A site built from helices and loops poses a mixed chemical problem. Its nonpolar side chains offer surface to bury, but they lie among lysines, arginines and amides that are comfortable in water, and a binder must either replace that water with suitable partners or leave it in place. Here the site belongs to a bacterial RNase H type-1 domain-containing protein, and the binder is a 123-residue nanobody.

The target sequence: MKLITFTDGGSRNNPGPAAIGVIIKNETGKTLAAYGEYIGTETNNTAEYMAVISALKKARELGADTVECYMDSLLVVEQMNRRWKVKEPHLQKLFVQTWNAAAQFKKATFTHVRREKNKEADAQVNKTLDRRH

The starting nanobody: QVQLVESGGALVQPGGSLRLSCAASGFDIKNANMRWYRQAPGKEREWVAGISAYVGYPSYEDSVKGRFTISRDDARNTVYLQMNSLKPEDTAVYYCAADMFSLEIYLTFHLYWGQGTQVTVSS

In silico complex, binder last:
Amino acid sequence: MKLITFTDGGSRNNPGPAAIGVIIKNETGKTLAAYGEYIGTETNNTAEYMAVISALKKARELGADTVECYMDSLLVVEQMNRRWKVKEPHLQKLFVQTWNAAAQFKKATFTHVRREKNKEADAQVNKTLDRRH
Amino acid sequence: QVQLVESGGALVQPGGSLRLSCAASGFDIKNANMRWYRQAPGKEREWVAGISAYVGYPSYEDSVKGRFTISRDDARNTVYLQMNSLKPEDTAVYYCAADMFSLEIYLTFHLYWGQGTQVTVSS
Repeated sequence: MKLITFTDGGSRNNPGPAAIGVIIKNETGKTLAAYGEYIGTETNNTAEYMAVISALKKARELGADTVECYMDSLLVVEQMNRRWKVKEPHLQKLFVQTWNAAAQFKKATFTHVRREKNKEADAQVNKTLDRRH
Repeated sequence: QVQLVESGGALVQPGGSLRLSCAASGFDIKNANMRWYRQAPGKEREWVAGISAYVGYPSYEDSVKGRFTISRDDARNTVYLQMNSLKPEDTAVYYCAADMFSLEIYLTFHLYWGQGTQVTVSS
């Protein structure tokens, strides 16, 4: 089964109050999961990685063996496609977690999309942060 | 130095079984995403099965699901591919691969290959 994920992560003040947003769809475009989660005080890049990790775990729980991951983080996309080096130690740990989660799939792909094409995931982030104040 | 040595390839009849081994040296296999690939004559190399680093989650190509089982023995530093209900289309050279990283100044990825072992399924 192939699933398509849209993720977003963000913090206010960077670092600051941070949340993730996850949308998972099947091949026909039906939404199978839509959620946000507050993750405490974090940077934008940390939140973006944590959103992808959460999406990969959920997609596996839903029975996917192929996953196409879309996000508005060029950094995460380029690092997961091994085009950019991962220099920051805390991002290295998150990269390894993402890399291990991705290895559970026959195929996992990471593709950058512009923010206006990632609105549902962004909305989950904003809902989550707005609920906390 | 990193080295992967496959063994266990043989000629077997359809419906038979084989167990392939991939002995690793120069690194701990639990730190790598270990994979089996195969290449039939005149075809491109294709992924067959994988086992993830650390927790060891197995994954399989659709045509081998239920027939093949990947496993990892950390103490022997070896990955296995148990191949049951073999078919003529399983005939190929089977390769072990290690997808791993090192951390010196930067996180750097490495992909290492074994030399392969021949599996032939024929009457």

Every structure and every effect on binding described here is computed, and none is measured. Residues are numbered sequentially along each chain, with no antibody numbering scheme. Substitutions are always in the binder, whose three variable loops are CDR1, CDR2 and CDR3. Each round modifies the working design, meaning the best so far, and is compared with it.

Round 1 makes L107I/F109M in CDR3, and predicted affinity goes down. Both side chains stay hydrophobic, but one branches closer to the backbone and the other trades a ring for a flexible chain. Neither the start nor this variant can be placed reliably on the target, so no contact can be blamed. The start remains the working design.

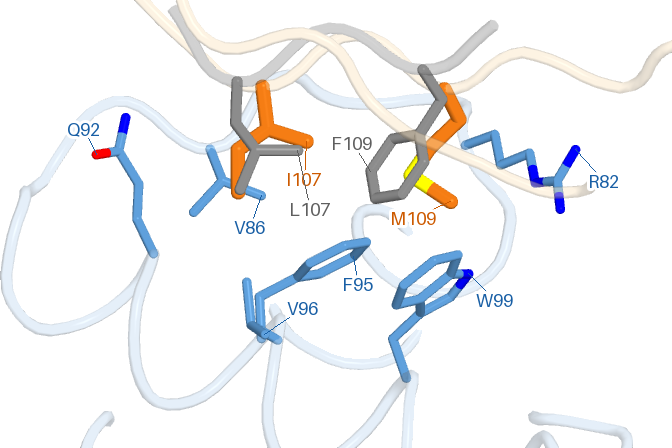
L107I/F109M is shown with target Arg82, Val86, Gln92, Phe95, Val96 and Trp99, with old side chains gray, new ones orange and target residues blue. Throughout, dashed lines are the polar contacts of just the one model drawn; only those that persist from model to model count as bonds in the text.

Given A53G/Y54R in round 2, the model expects diminished binding. This pair makes the CDR2 backbone more flexible and replaces an aromatic ring with a positive charge. The docking is still uncertain, and either change could be responsible. Both are dropped.

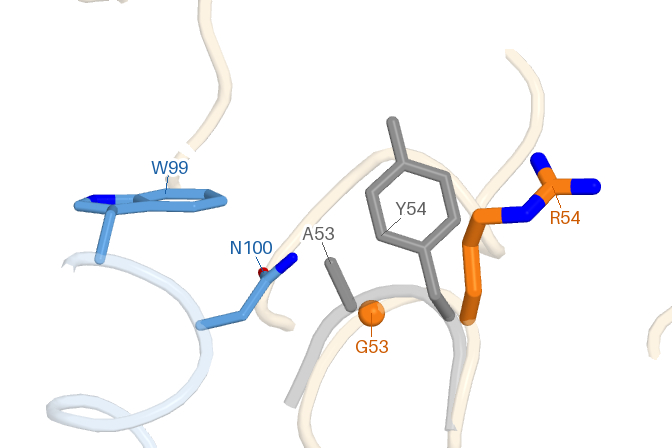
A53G/Y54R is shown with target Trp99 and Asn100.

With L107F in round 3, the modelled complex seems more loosely bound. Phenylalanine gives CDR3 more nonpolar surface, but surface is useful only if it fits somewhere, and no dependable binding arrangement emerges. Leu107 stays.

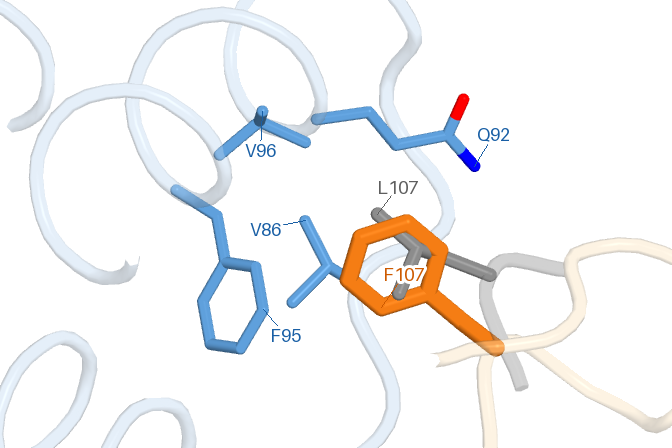
L107F is shown with target Val86, Gln92, Phe95 and Val96.

Following F109L in round 4, the nanobody is predicted to bind less tightly. This single CDR3 substitution suggests that hydrophobicity alone does not replace the phenylalanine ring, although there are no trustworthy contacts to confirm it. Phe109 stays.

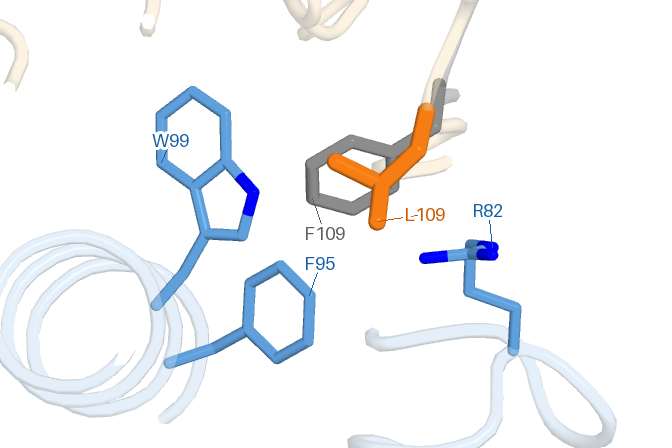
F109L is shown with target Arg82, Phe95 and Trp99.

In round 5, Y57F in CDR2 leaves predicted binding about as it is. Only a hydroxyl is removed, and it seems to matter little while the binder lacks a settled position. With no gain, the working design keeps its tyrosine.

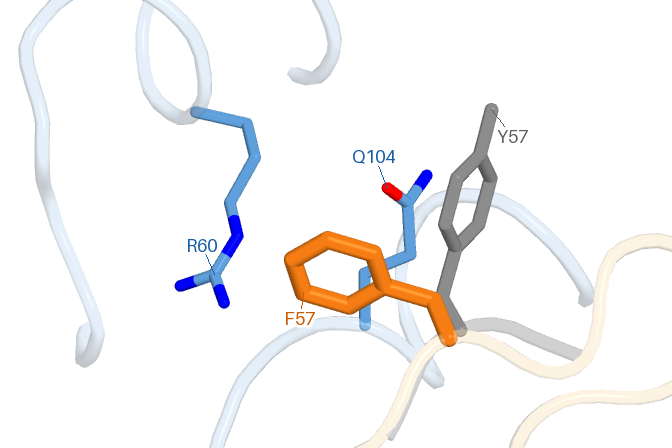
Y57F is shown with target Arg60 and Gln104.

For N33F/D99M in round 6, the model reports impaired binding. Small polar residues in CDR1 and CDR3 become larger and nonpolar, giving up their side-chain hydrogen-bonding groups. The placement is too uncertain to tell whether that is the cause, and the pair is discarded.

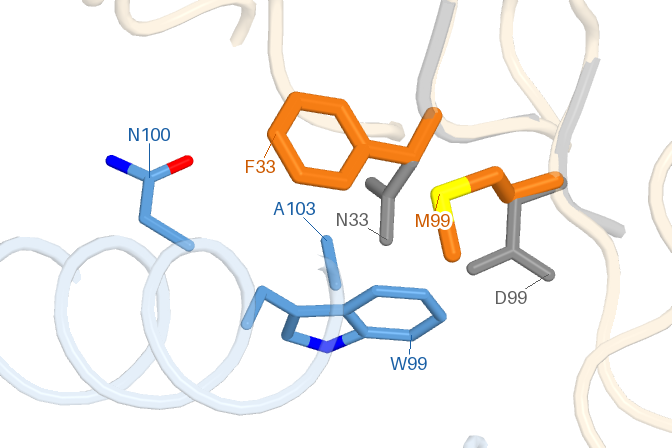
N33F/D99M is shown with target Trp99, Asn100 and Ala103, the old binder laid onto the new pose.

Round 7 makes D99I/Y106E, and predicted affinity falls. CDR3 loses a negative charge at one position and gains one at another, in place of an aromatic ring. No reliable complex is available to explain the result, and neither substitution is kept.

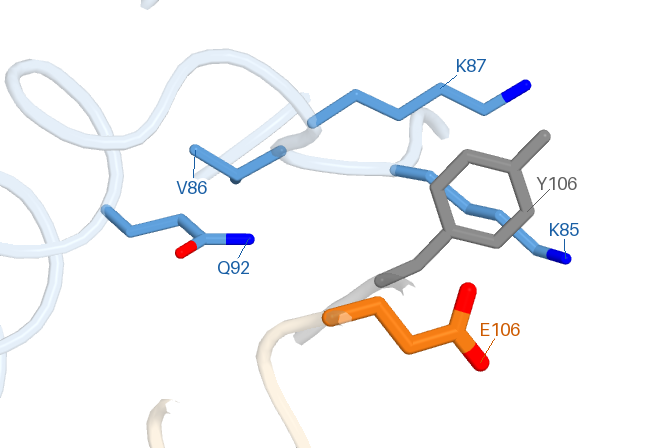
Y106E is shown with target Lys85, Val86, Lys87 and Gln92.

Given F101R in round 8, the model expects weaker binding. Arginine is much costlier to remove from water than phenylalanine, which would matter if this CDR3 position needs to be buried. That is only an inference, since the docking remains unresolved. Phe101 stays.

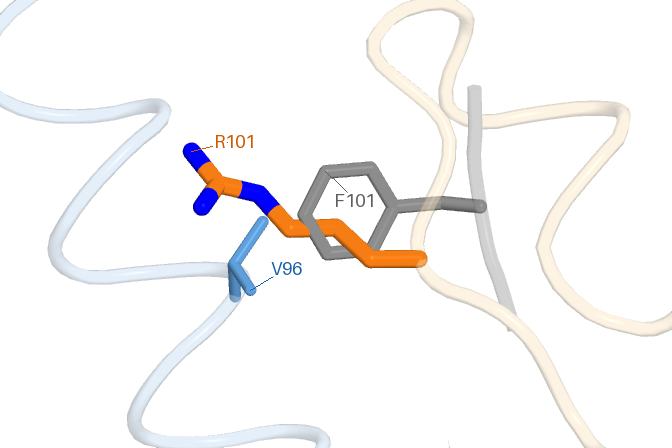
F101R is shown with target Val96, the old binder laid onto the new pose.

With L107F/F109R in round 9, the computed complex seems looser. L107F is already unfavorable alone, so the result says little about the arginine, and there are no dependable contacts to consult. The start is still the working design.

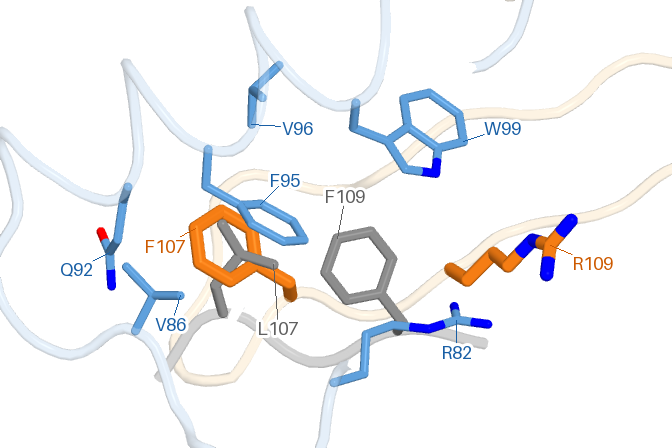
L107F/F109R is shown with target Arg82, Val86, Gln92, Phe95, Val96 and Trp99.

Following V55D/T108E in round 10, the nanobody is predicted to bind far more tightly. It now takes a definite position on the target, yet Asp55 in CDR2 only grazes target Gln104, and Glu108 in CDR3 has no consistent partner. Direct contacts therefore do not explain the gain. The added negative charges may complement a site rich in lysine and arginine, or may favor useful loop shapes. Neither substitution can be credited alone, and both enter the working design.

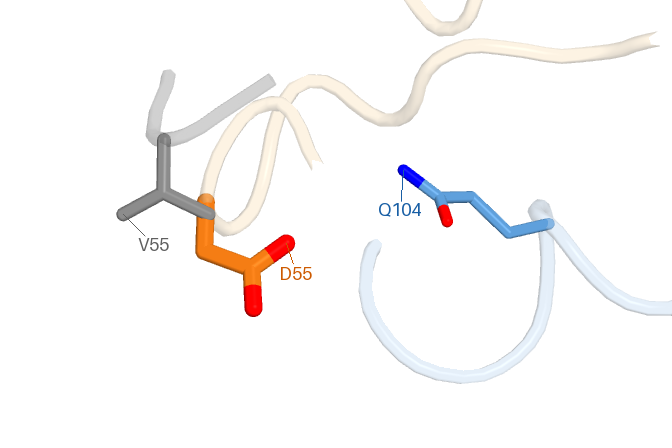
V55D is shown with target Gln104, the old binder laid onto the new pose.

In round 11, Y57G in CDR2 strengthens predicted binding. Tyr57 rests against target Arg60 and Gln104, whereas Gly57 just brushes Arg60, so the design improves while giving up local contact. Removing only the hydroxyl makes little difference in round 5, albeit in a different background. Losing the ring's bulk, or gaining glycine's backbone freedom, may let the loop settle better. Gly57 is carried forward.

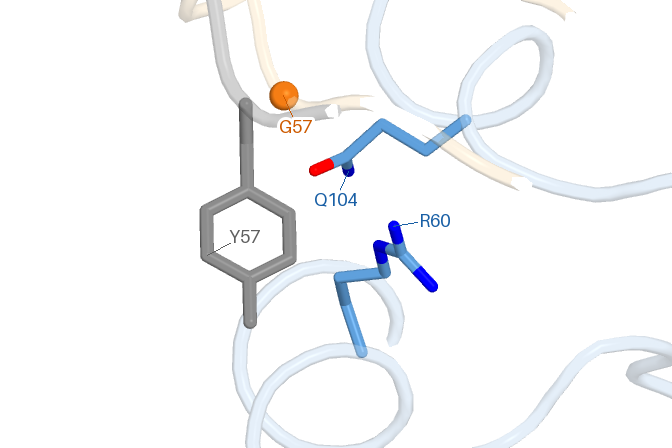
Y57G is shown with target Arg60 and Gln104.

For L107F in round 12, the model reports severely impaired binding. Leu107 in CDR3 nestles against target Val86, Gln92 and Phe95. Phenylalanine keeps those neighbors and also reaches Val96, so lost partners at this position are not the explanation. More plausibly the rigid ring fits the patch poorly, in agreement with round 3. Touching more of the target does not guarantee a better fit, and Leu107 stays.

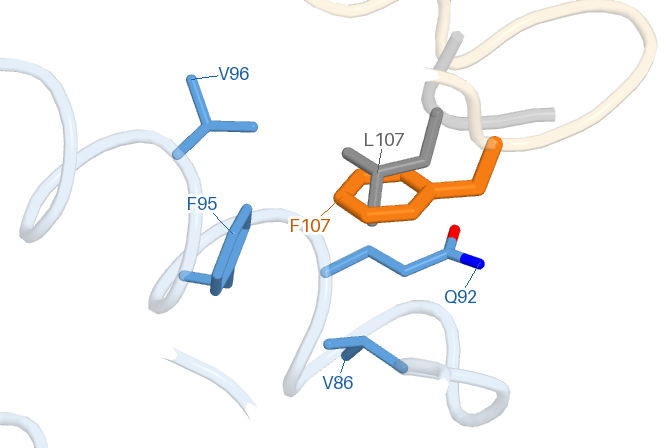
L107F is shown with target Val86, Gln92, Phe95 and Val96.

Round 13 makes N33V/R35V in CDR1, and predicted affinity drops sharply. In the working design, Asn33 hydrogen-bonds to target Asn100 and lies against Ala103, which the binder's Arg35 only skims. With the valines, the complex is no longer reliably defined. Losing the hydrogen bond is a plausible cause, since valine has no polar side-chain group, but the loss of Arg35 may also contribute. Both are rejected.

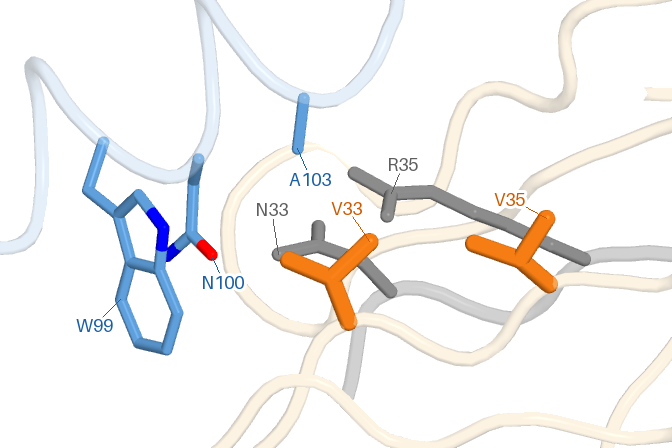
N33V/R35V is shown with target Trp99, Asn100 and Ala103.

Given Y54G in round 14, the model expects greatly diminished binding. Tyr54 in CDR2 covers a helical surface formed by target Ile53, Asn100, Ala101 and Gln104. Glycine has no side chain to cover it with, and the binder loses its settled position. The same exchange helps at position 57, so the value of a tyrosine evidently depends on where it sits. Tyr54 stays.

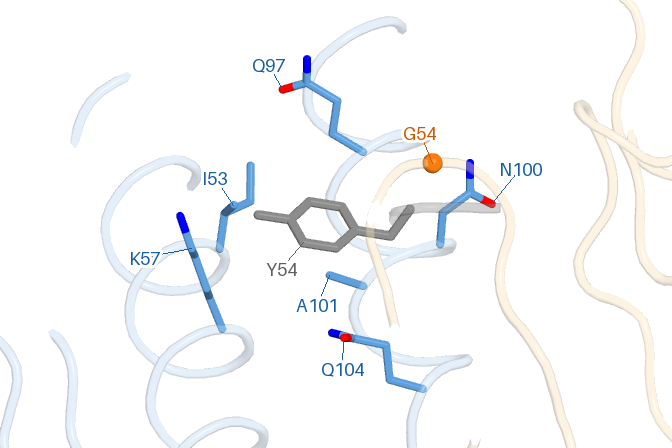
Y54G is shown with target Ile53, Lys57, Gln97, Asn100, Ala101 and Gln104, the variant laid onto the earlier design's pose.

With L111R in round 15, the modelled complex seems more loosely bound. Neither side chain at this CDR3 position steadily touches the target, and the differences appear elsewhere. Binder Asp99 loses its hydrogen bond to target Trp99, and binder Leu103 loses contact with target Gln92. A close approach of like charges, binder Asp62 and target Asp65, also disappears, apparently without compensating. Leu111 may support the loop's shape, and it is retained.

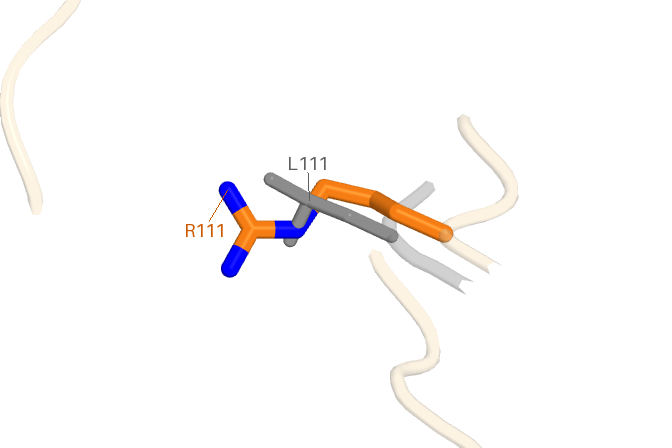
L111R is shown with no target residue close enough to be drawn.

Following L107I in round 16, the nanobody is predicted to bind far less tightly. Isoleucine keeps target Gln92 and Phe95 but loses Val86, while binder Leu103 comes away from target Gln92 and Val96. New contacts, from binder Tyr106 to target Lys85 and Lys87 and from binder Phe109 to target Phe95, do not make up for it. Since both an isomer and a larger ring fare badly, the patch appears to select leucine's particular shape. The working design is unchanged.

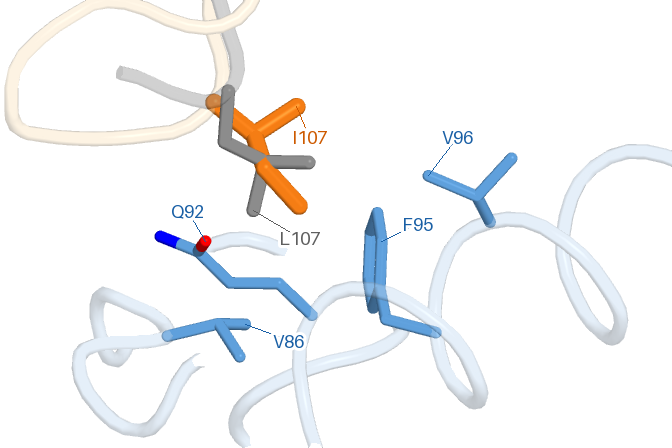
L107I is shown with target Val86, Gln92, Phe95 and Val96.

In round 17, E104G in CDR3 strengthens predicted binding. Glu104 has no lasting contact with the target, but Gly104 hydrogen-bonds to target Gln92 through its backbone, and neighboring Ile105 now does too. Binder Tyr106 gains contact with target Lys85 and Lys87, while binder Leu103 gives up target Val96. Glycine can adopt backbone angles that other residues resist, which may let the loop bring its peptide groups up to Gln92. Gly104 joins the working design.

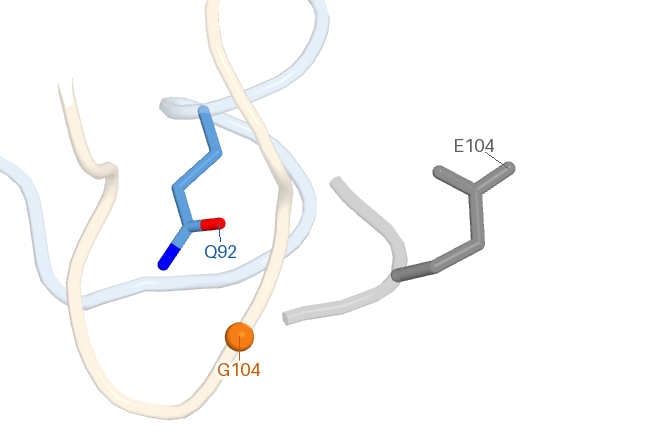
E104G is shown with target Gln92, the old binder laid onto the new pose.

For S52Q in round 18, the model reports impaired binding. Ser52 in CDR2 hydrogen-bonds to the backbone of target Asn100 and sits against Ala103 and Gln104. Glutamine keeps the bond and the Gln104 contact but loses Ala103. Nearby, binder Ala53 trades its packing against target Asn100 for a backbone hydrogen bond to it and a contact with target Trp99. Asn100 also loses its hydrogen bond with binder Asn33 and its contact with binder Tyr54. The longer side chain seems to disturb a closely fitted cluster, and Ser52 stays.

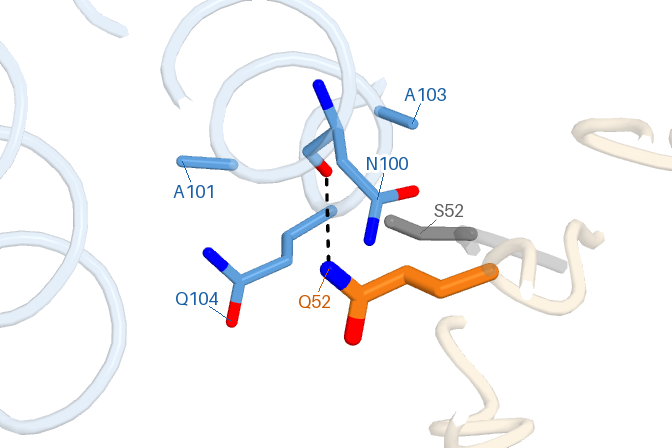
S52Q is shown with target Asn100, Ala101, Ala103 and Gln104.

The best design overall carries V55D/Y57G/E104G/T108E. It is predicted to bind far better than the start, and its interface is modelled with confidence.

Its sequence: QVQLVESGGALVQPGGSLRLSCAASGFDIKNANMRWYRQAPGKEREWVAGISAYDGGPSYEDSVKGRFTISRDDARNTVYLQMNSLKPEDTAVYYCAADMFSLGIYLEFHLYWGQGTQVTVSS

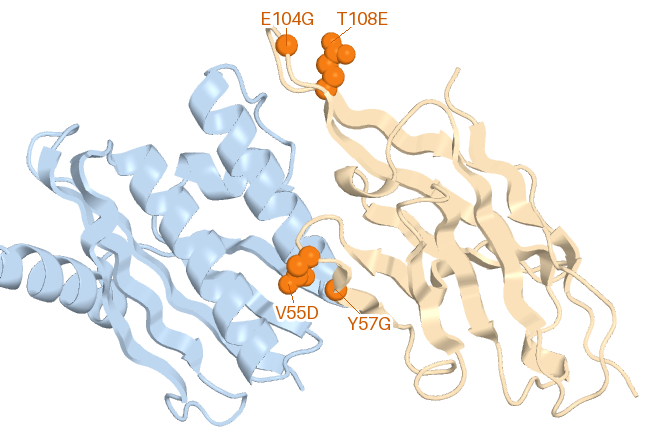
The whole final complex is shown with the target pale blue, the binder pale orange and side chains that differ from the start as orange spheres.

The predictions favor a binder that fits two neighboring parts of this target. Around target Asn100, Ala103 and Gln104, they favor compact hydrogen-bonding side chains, the binder's Asn33 and Ser52, beside the aromatic ring of Tyr54. On the more hydrophobic part, they favor leucine at position 107, which in the final complex contacts target Val86, Gln92, Phe95 and Val96 and forms a backbone-to-backbone hydrogen bond with Val86. Binder Phe101 lays its ring against target Phe95, Val96 and Trp99, while binder Asp99 hydrogen-bonds to that tryptophan.

Around these, the binder's aromatic Tyr106 meets target Lys85 and Lys87, and its Phe109 meets target Arg82. The framework adds salt bridges from binder Asp62 to target Lys106 and from binder Lys65 to target Asp65, though no round tests them. The predictions also favor glycine at binder positions 57 and 104, the latter with its backbone bonded to target Gln92, and the acidic pair Asp55 and Glu108, supported only in combination.

The changes to avoid are swapping Leu107 for isoleucine or phenylalanine, removing the rings at positions 54, 101 or 109, lengthening Ser52 to glutamine and putting arginine at 111. Nonpolar replacements at 33 and 99 also look unfavorable, although they appear only in pairs. In these models the target favors closely matched side chains and loops able to settle against it, more than added hydrophobic bulk.